# Shaping a minibinder for TIFAB

The target is TRAF-interacting protein with FHA domain-containing protein B (TIFAB).

Target sequence: MESTLTVLQVSLYHPTLGPVAFAKVPPQLQHDTSRLLVGRGQDTHIQLQLPQLSRHHLSLEPYLEKGSTLLAFCLKVLSRRSCVWVNGLPLRYLEQVPLSVVNRISFSGIQMVVRSEGGASLEAFVCYFRFSSSPLIHRPKAQETDEWENIVKKETSPASGEATHDLLGSPQGSSRTQTAVSSQALEEQQK

Starting minibinder: LSFVYSLSQAGKRQFVIDKYRRFVRRNGLSEEFFQQFRAAILASSDELFNEFLPKFLEGDDDDQ

In silico complex, binder last:
């Protein structure tokens, strides 16, 4: 009985290295329903040859929701040090999120867009890889550098104080590294 | 800051290339793959390379 395979269309982009970052990625890959590993390790199924990646960086994990006849997928972060963004949600080590029909994923400078097209088979799925020459994930220009800076500036760019990160404990003084401000109104204004 | 950031643009690129050569040899990757990486780094604009460099430095040495 020939059941159609679920198809994952996977588009990949790297702004600095272009397609060189994906030289080891085949044009297609059929996989059983075990987890699909992504990383720089030679034991991964999608091998990305970048030293900044963890050996096992993330996985795509097929599962069957109760009551469903189609495979679903979640993304699980395996990197201990790096954040993976999925549809705007930051994920850290061992966190996971179910994937939808279209998923915008970014990690370590790589953009990966996964589009799922369900099939009847519960025993395998197939990935088709495309290597883009232009960005896949866009942000408005006004937010391009400011979004994360905006958050950081609000909490950490005190001309004073350290900024804090989660640490947002309040340190507002670090940017005052003087430089600069040795002179400025930094103390009162603090920023 | 790290001494790497005090290097010229050419020096920064050479630092990255040298580190990547060791990565390639340690992981059994082909010399042709290394040369493709080297060509991409050398051809990249300063803007793109400057964006790449800190991410590359964050990852060096976690291969133990």
């Amino acid at each position: 009985m020939e059941s159609t395979l679920t198809v994952l269309q996977v588009s990949l982009y790297h702004p600095t290295l272009g397609p060189v970052a994906f030289a080891k990625v085949p044009p297609q890959l059929q996989h059983d329903t075990s987890r699909l590993l992504v990383g720089r390790g030679q034991d991964t199924h999608i091998q990305l040859q970048l030293p900044q990646l963890s050996r096992h960086h993330l996985s795509l994990e097929p599962y069957l929701e109760k009551g469903s006849t189609l495979l679903a997928f979640c993304l699980k972060v395996l990197s201990r040090r790096s954040c993976v963004w999925v549809n705007g949600l930051p994920l850290r080590y061992l966190e996971q999120v179910p994937l939808s029909v279209v998923n915008r994923i970014s990690f370590s400078g790589i953009q990966m867009v996964v589009r799922s097209e369900g099939g009847a088979s519960l025993e395998a799925f197939v990935c088709y890889f495309r290597f883009s020459s232009s960005p896949l994930i866009h942000r408005p220009k006004a937010q391009e550098t400011d979004e994360w800076e905006n958050i950081v500036k609000k909490e950490t760019s005190p001309a004073s104080g350290e900024a804090t990160h989660d640490l947002l404990g309040s340190p507002q003084g670090s940017s005052r590294t003087q430089t600069a401000v040795s002179s400025q109104a930094l103390e009162e204004q603090q920023k | 800051l790290s001494f790497v950031y005090s290097l010229s643009q050419a020096g920064k690129r050479q630092f990255v290339i040298d580190k990547y050569r060791r990565f390639v040899r340690r992981n059994g990757l082909s010399e042709e793959f290394f040369q493709q990486f080297r060509a991409a780094i050398l051809a990249s604009s300063d803007e793109l390379f400057n964006e790449f460099l800190p991410k590359f430095l964050e990852g060096d040495d976690d291969d133990q």

Every structure here is computed rather than measured, as is every verdict on whether a mutation strengthens, weakens or preserves binding.

## Helices 3 and 4 and the tail

The first step pairs L48E, in the binder's helix 4, with G59D in its C-terminal tail. Carrying both, the modelled complex appears less stable than the starting one. Binder L48 originally rests against target P15 and T16, with a backbone hydrogen bond to T16, while G59 grazes target P51 and Q52. The variant cannot be placed reliably, so its contacts are unknown, though a charge may be unwelcome where leucine packed. The starting design remains the template, the best design so far, on which the next step builds.

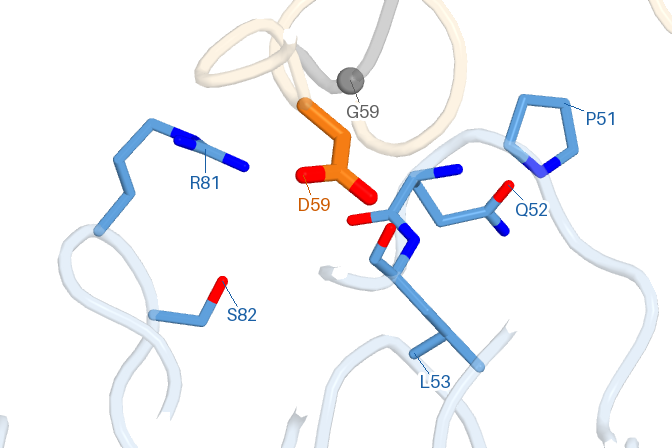
G59D near target P51, Q52 and R81, overlaid on the earlier pose, with the old residue in gray, the new one in orange and the target in blue. Only one of the repeated predictions is pictured each time, with dashes for its possible hydrogen bonds; the text counts only contacts that most of the models share.

Introduced together, F37I and D63Q are a large predicted improvement for binding. In helix 3, F37 contacts only target L17, whereas I37 reaches both L17 and V20. Binder position 63 stays peripheral, brushing target R40 before and both R40 and R55 after.

The binder also resettles. Its Y20 gains contacts with target L17 and L50, while its F23 leaves target R40, its F52 leaves L17, and its N27 loses a backbone hydrogen bond to target Q42. Compact, branched isoleucine plausibly suits the aliphatic patch better than a flat ring, but neither mutation is tested alone. Both enter the template.

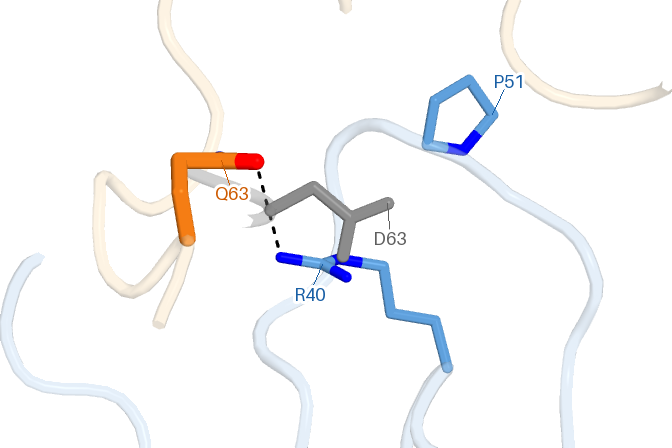
D63Q beside target R40 and P51, with the old binder laid onto the new pose.

If you make L48P, predicted binding goes down sharply. Proline keeps leucine's contact with target P15 and the backbone hydrogen bond to T16, so the contacts do not explain the loss. The binder does move, and proline's constrained backbone may distort helix 4. The template keeps L48.

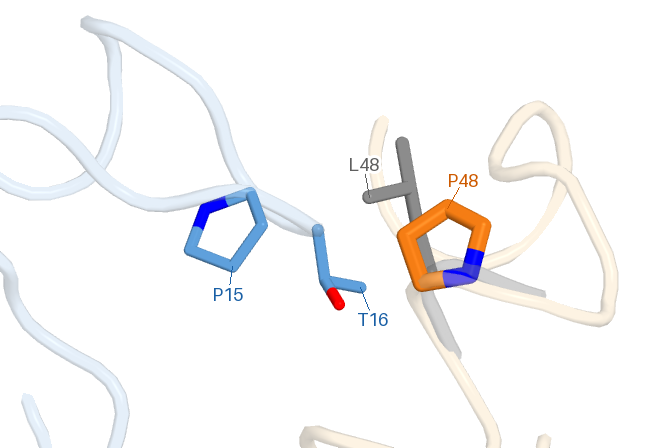
L48P beside target P15 and T16, with the old binder laid onto the new pose.

With I37Y and Q64E, the computed complex appears much less stable than the template. Y37 still meets target L17 and V20, but the binder shifts and its Y20 no longer packs against target L17 and L50. At the tail's tip, E64 gives up glutamine's faint contact with target R55. A bulky ring at binder position 37 may keep Y20 from settling, as the starting phenylalanine also suggests, although Q64E could contribute. Neither is kept.

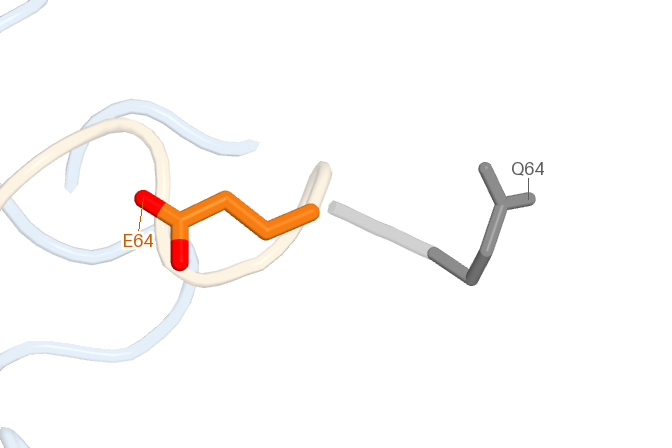
Q64E, with the old binder laid onto the new pose and no target residue close enough to draw.

Together, Q36F and E47G are a major setback for predicted binding. Binder position 36 lies against target V20 as either residue, and position 47 has no lasting target contact in either form. The pose changes, but the contacts offer no clear cause. Flexible glycine may loosen helix 4. The template is unchanged.

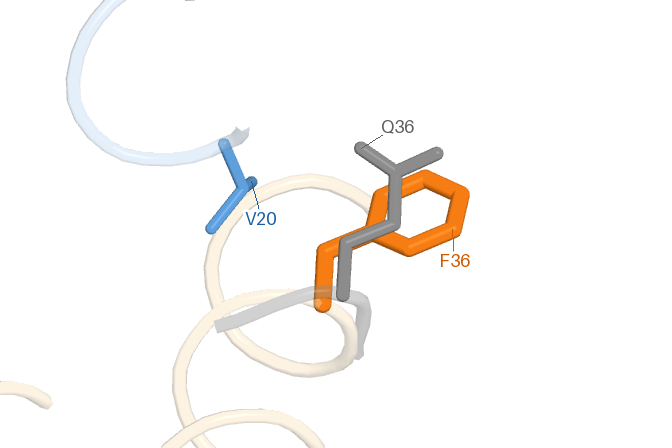
Q36F next to target V20.

Make F33I and F52L, and expected binding falls steeply. In the template, F33 spans target V20, A23 and Q49, and F52 sits against target H14 and T16. The variant has no trustworthy placement to compare. Both replacements are hydrophobic but smaller, which suggests that at least one site needs the broad face of a ring. Both phenylalanines stay.

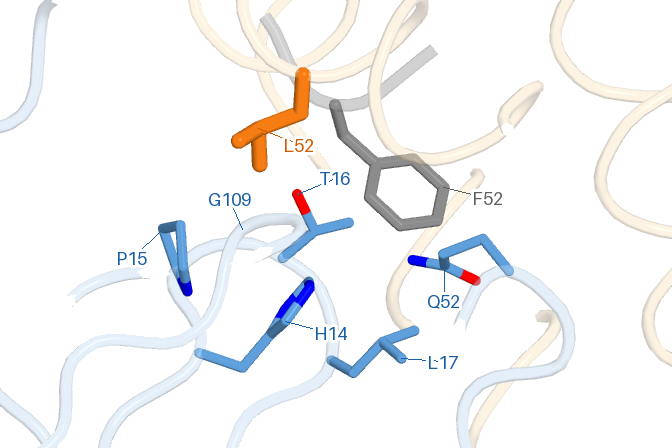
F52L among target H14, P15, T16 and L17.

## Where helix 4 meets the tail

Carrying E58Y, the modelled complex appears more stable than the template. Binder E58 has no steady partner on the target, but Y58 lies against target I151 in an adjusted pose. A tyrosine ring offers that helical isoleucine far more nonpolar surface than glutamate can, a likely source of the gain. E58Y joins the template.

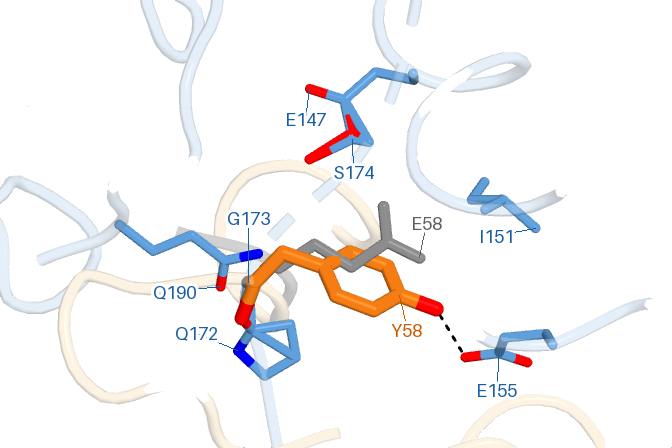
E58Y near target E147, I151 and E155, with the old binder laid onto the new pose.

Introduced into this template, F33Q and Y58E are a large predicted setback. Q33 only skims target V20, A23 and K24, where phenylalanine packed against V20, A23 and Q49, and E58 lets go of target I151. As the binder moves, its K55 loses target G109, and its D60 loses both packing and a hydrogen bond with target S54. Y58E undoes the previous gain, and a polar residue at position 33 probably adds to the cost. Both are discarded.

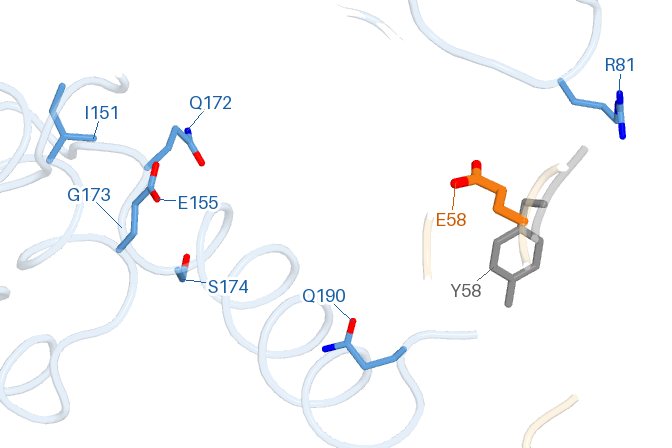
Y58E near target R81, I151 and E155.

If you make L29F and K55L, computed binding drops a long way. Binder position 29 touches target Q49 either way. K55 lies along target S108 and G109, whereas L55 keeps S108 and trades G109 for E147 and W148. In the altered pose, binder F23 gains target R40 and L50, and binder D62 forms a salt bridge with target R55, but binder Y20 loses target L17. The new contacts apparently fail to make up for what is disturbed, and the template stands.

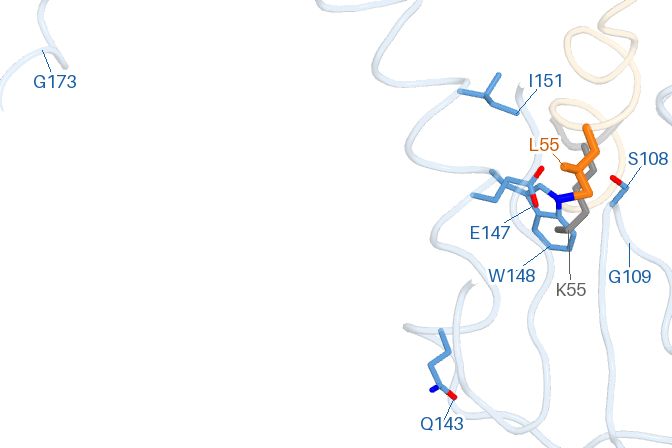
K55L among target S108, G109, E147 and W148.

## In and around helices 2 and 4

With G11R and K19Y in helix 2, the predicted complex looks far less stable than the template. Neither original residue holds a target contact. R11 makes none either, while Y19 reaches target P51 and the binder shifts. The new ring might crowd a proline already served by binder Y20, F23 and F56, or losing glycine might strain the fold. Neither mutation goes forward.

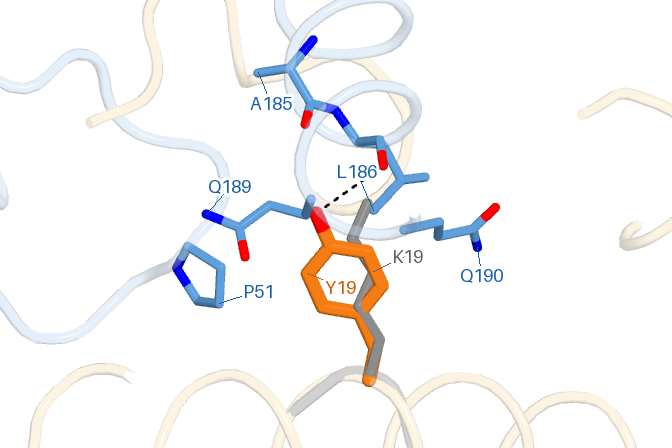
K19Y near target P51, A185 and L186, with the old binder laid onto the new pose.

On its own, P54N is a severe setback for modelled binding. Neither residue engages the target steadily, yet the binder moves, separating its F33 from target V20 and its K55 from target G109. Proline may set a shape in helix 4 that positions other side chains. It stays in the template.

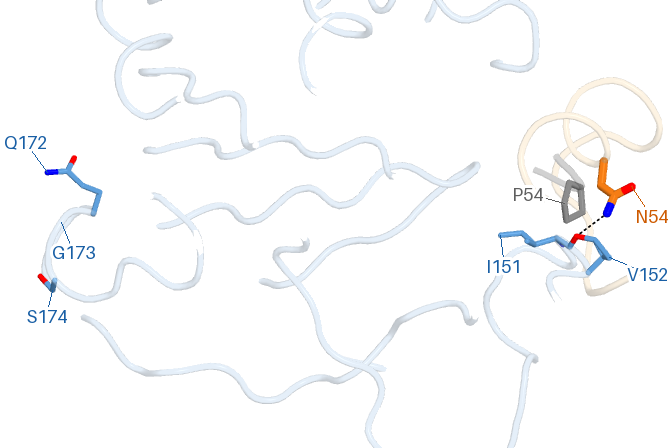
P54N near target I151, V152 and Q172.

Combine Q36F with L57Y, and predicted binding goes far down. In the template, Q36 leans on target V20 and L57 has no regular target partner. The variant's pose is too uncertain to interpret. Q36F has now appeared in two poor pairs, which casts suspicion on it without isolating its effect. Both mutations are dropped.

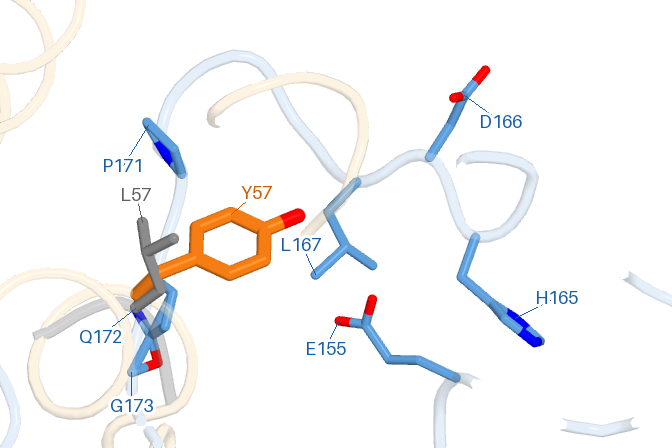
L57Y near target E155, H165 and L167, with the variant laid onto the earlier pose.

Carrying F15E, the computed complex appears much less stable than the template. Binder position 15 makes no persistent target contact before or after. The pose shifts and binder S44 picks up target T16, which does not explain the decline. Perhaps phenylalanine supports the binder's own packing in a way a charged residue cannot. F15 is retained.

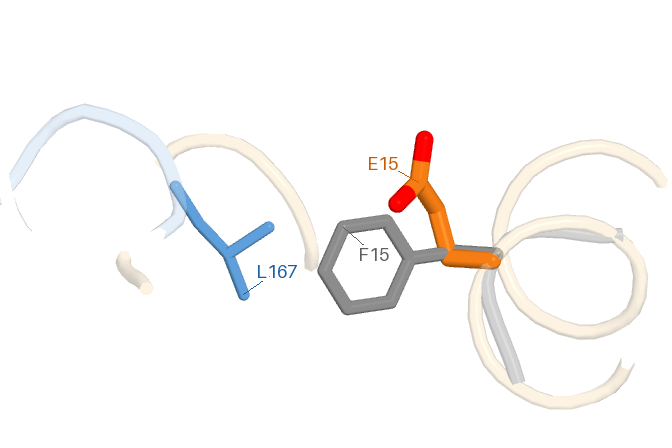
F15E near target L167, with the old binder laid onto the new pose.

Introduced into helix 4, P54F is a large setback for expected binding. Like proline, phenylalanine finds no steady hold on the target, and the binder changes position. Since a small polar residue and a large hydrophobic one both fare badly here, proline's backbone geometry seems the likeliest requirement. The template keeps P54.

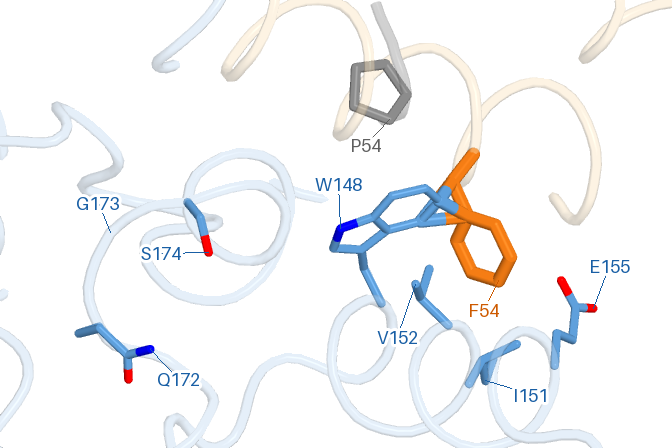
P54F near target W148, I151, V152 and E155.

If you make K55N, predicted binding falls markedly. Asparagine contacts target Q52 in place of S108 and G109, and in the shifted pose binder D60 loses its packing and hydrogen bond with target S54. Lysine's long, flexible side chain may be what fits here, a reading consistent with the earlier pair containing the shorter leucine. K55 stays.

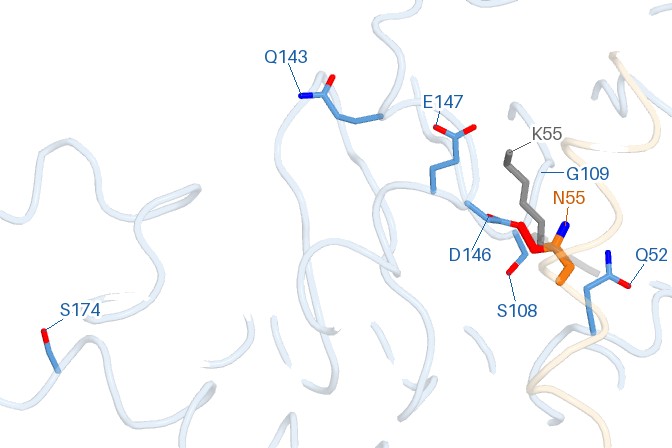
K55N among target Q52, S108 and G109.

## The whole interface

The best design carries F37I, E58Y and D63Q. It is predicted to bind far better than the start, and its interface is modelled with confidence.

Final sequence: LSFVYSLSQAGKRQFVIDKYRRFVRRNGLSEEFFQQIRAAILASSDELFNEFLPKFLYGDDDQQ

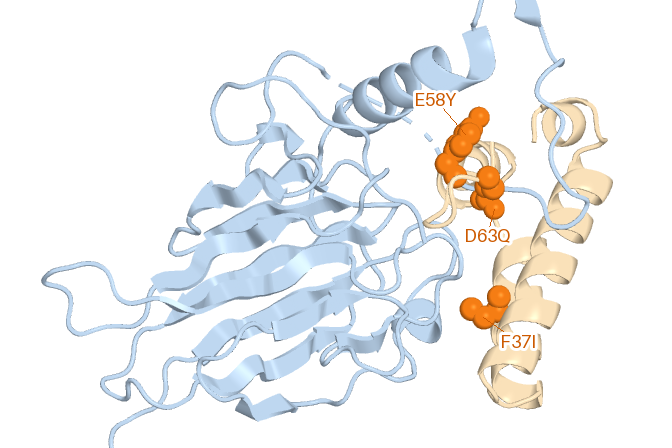
The final complex, with the target in pale blue, the binder in pale orange and the side chains changed by F37I, E58Y and D63Q as orange spheres.

The predictions favor a binder that covers target L17, V20 and A23 with nonpolar side chains from helix 3: an aromatic F33 and a compact I37, supported by A40 and I41. Around target Q49, L50 and P51, they favor the binder's rings at Y20, F23 and F56, with Y20 also hydrogen bonding to the Q49 backbone. Binder L48 and F52 supply hydrophobic cover for target H14 to T16.

Toward the tail, the favored design has a long K55 against target S108 and G109, an aromatic Y58 on target I151, and a polar D60 hydrogen bonding to target S54. The predictions argue against proline at binder position 48, glutamate at 15 and replacing P54. Less certainly, because the evidence comes from paired mutations, they also discourage large rings at 36 or 37 and giving up the rings at 33 or 52.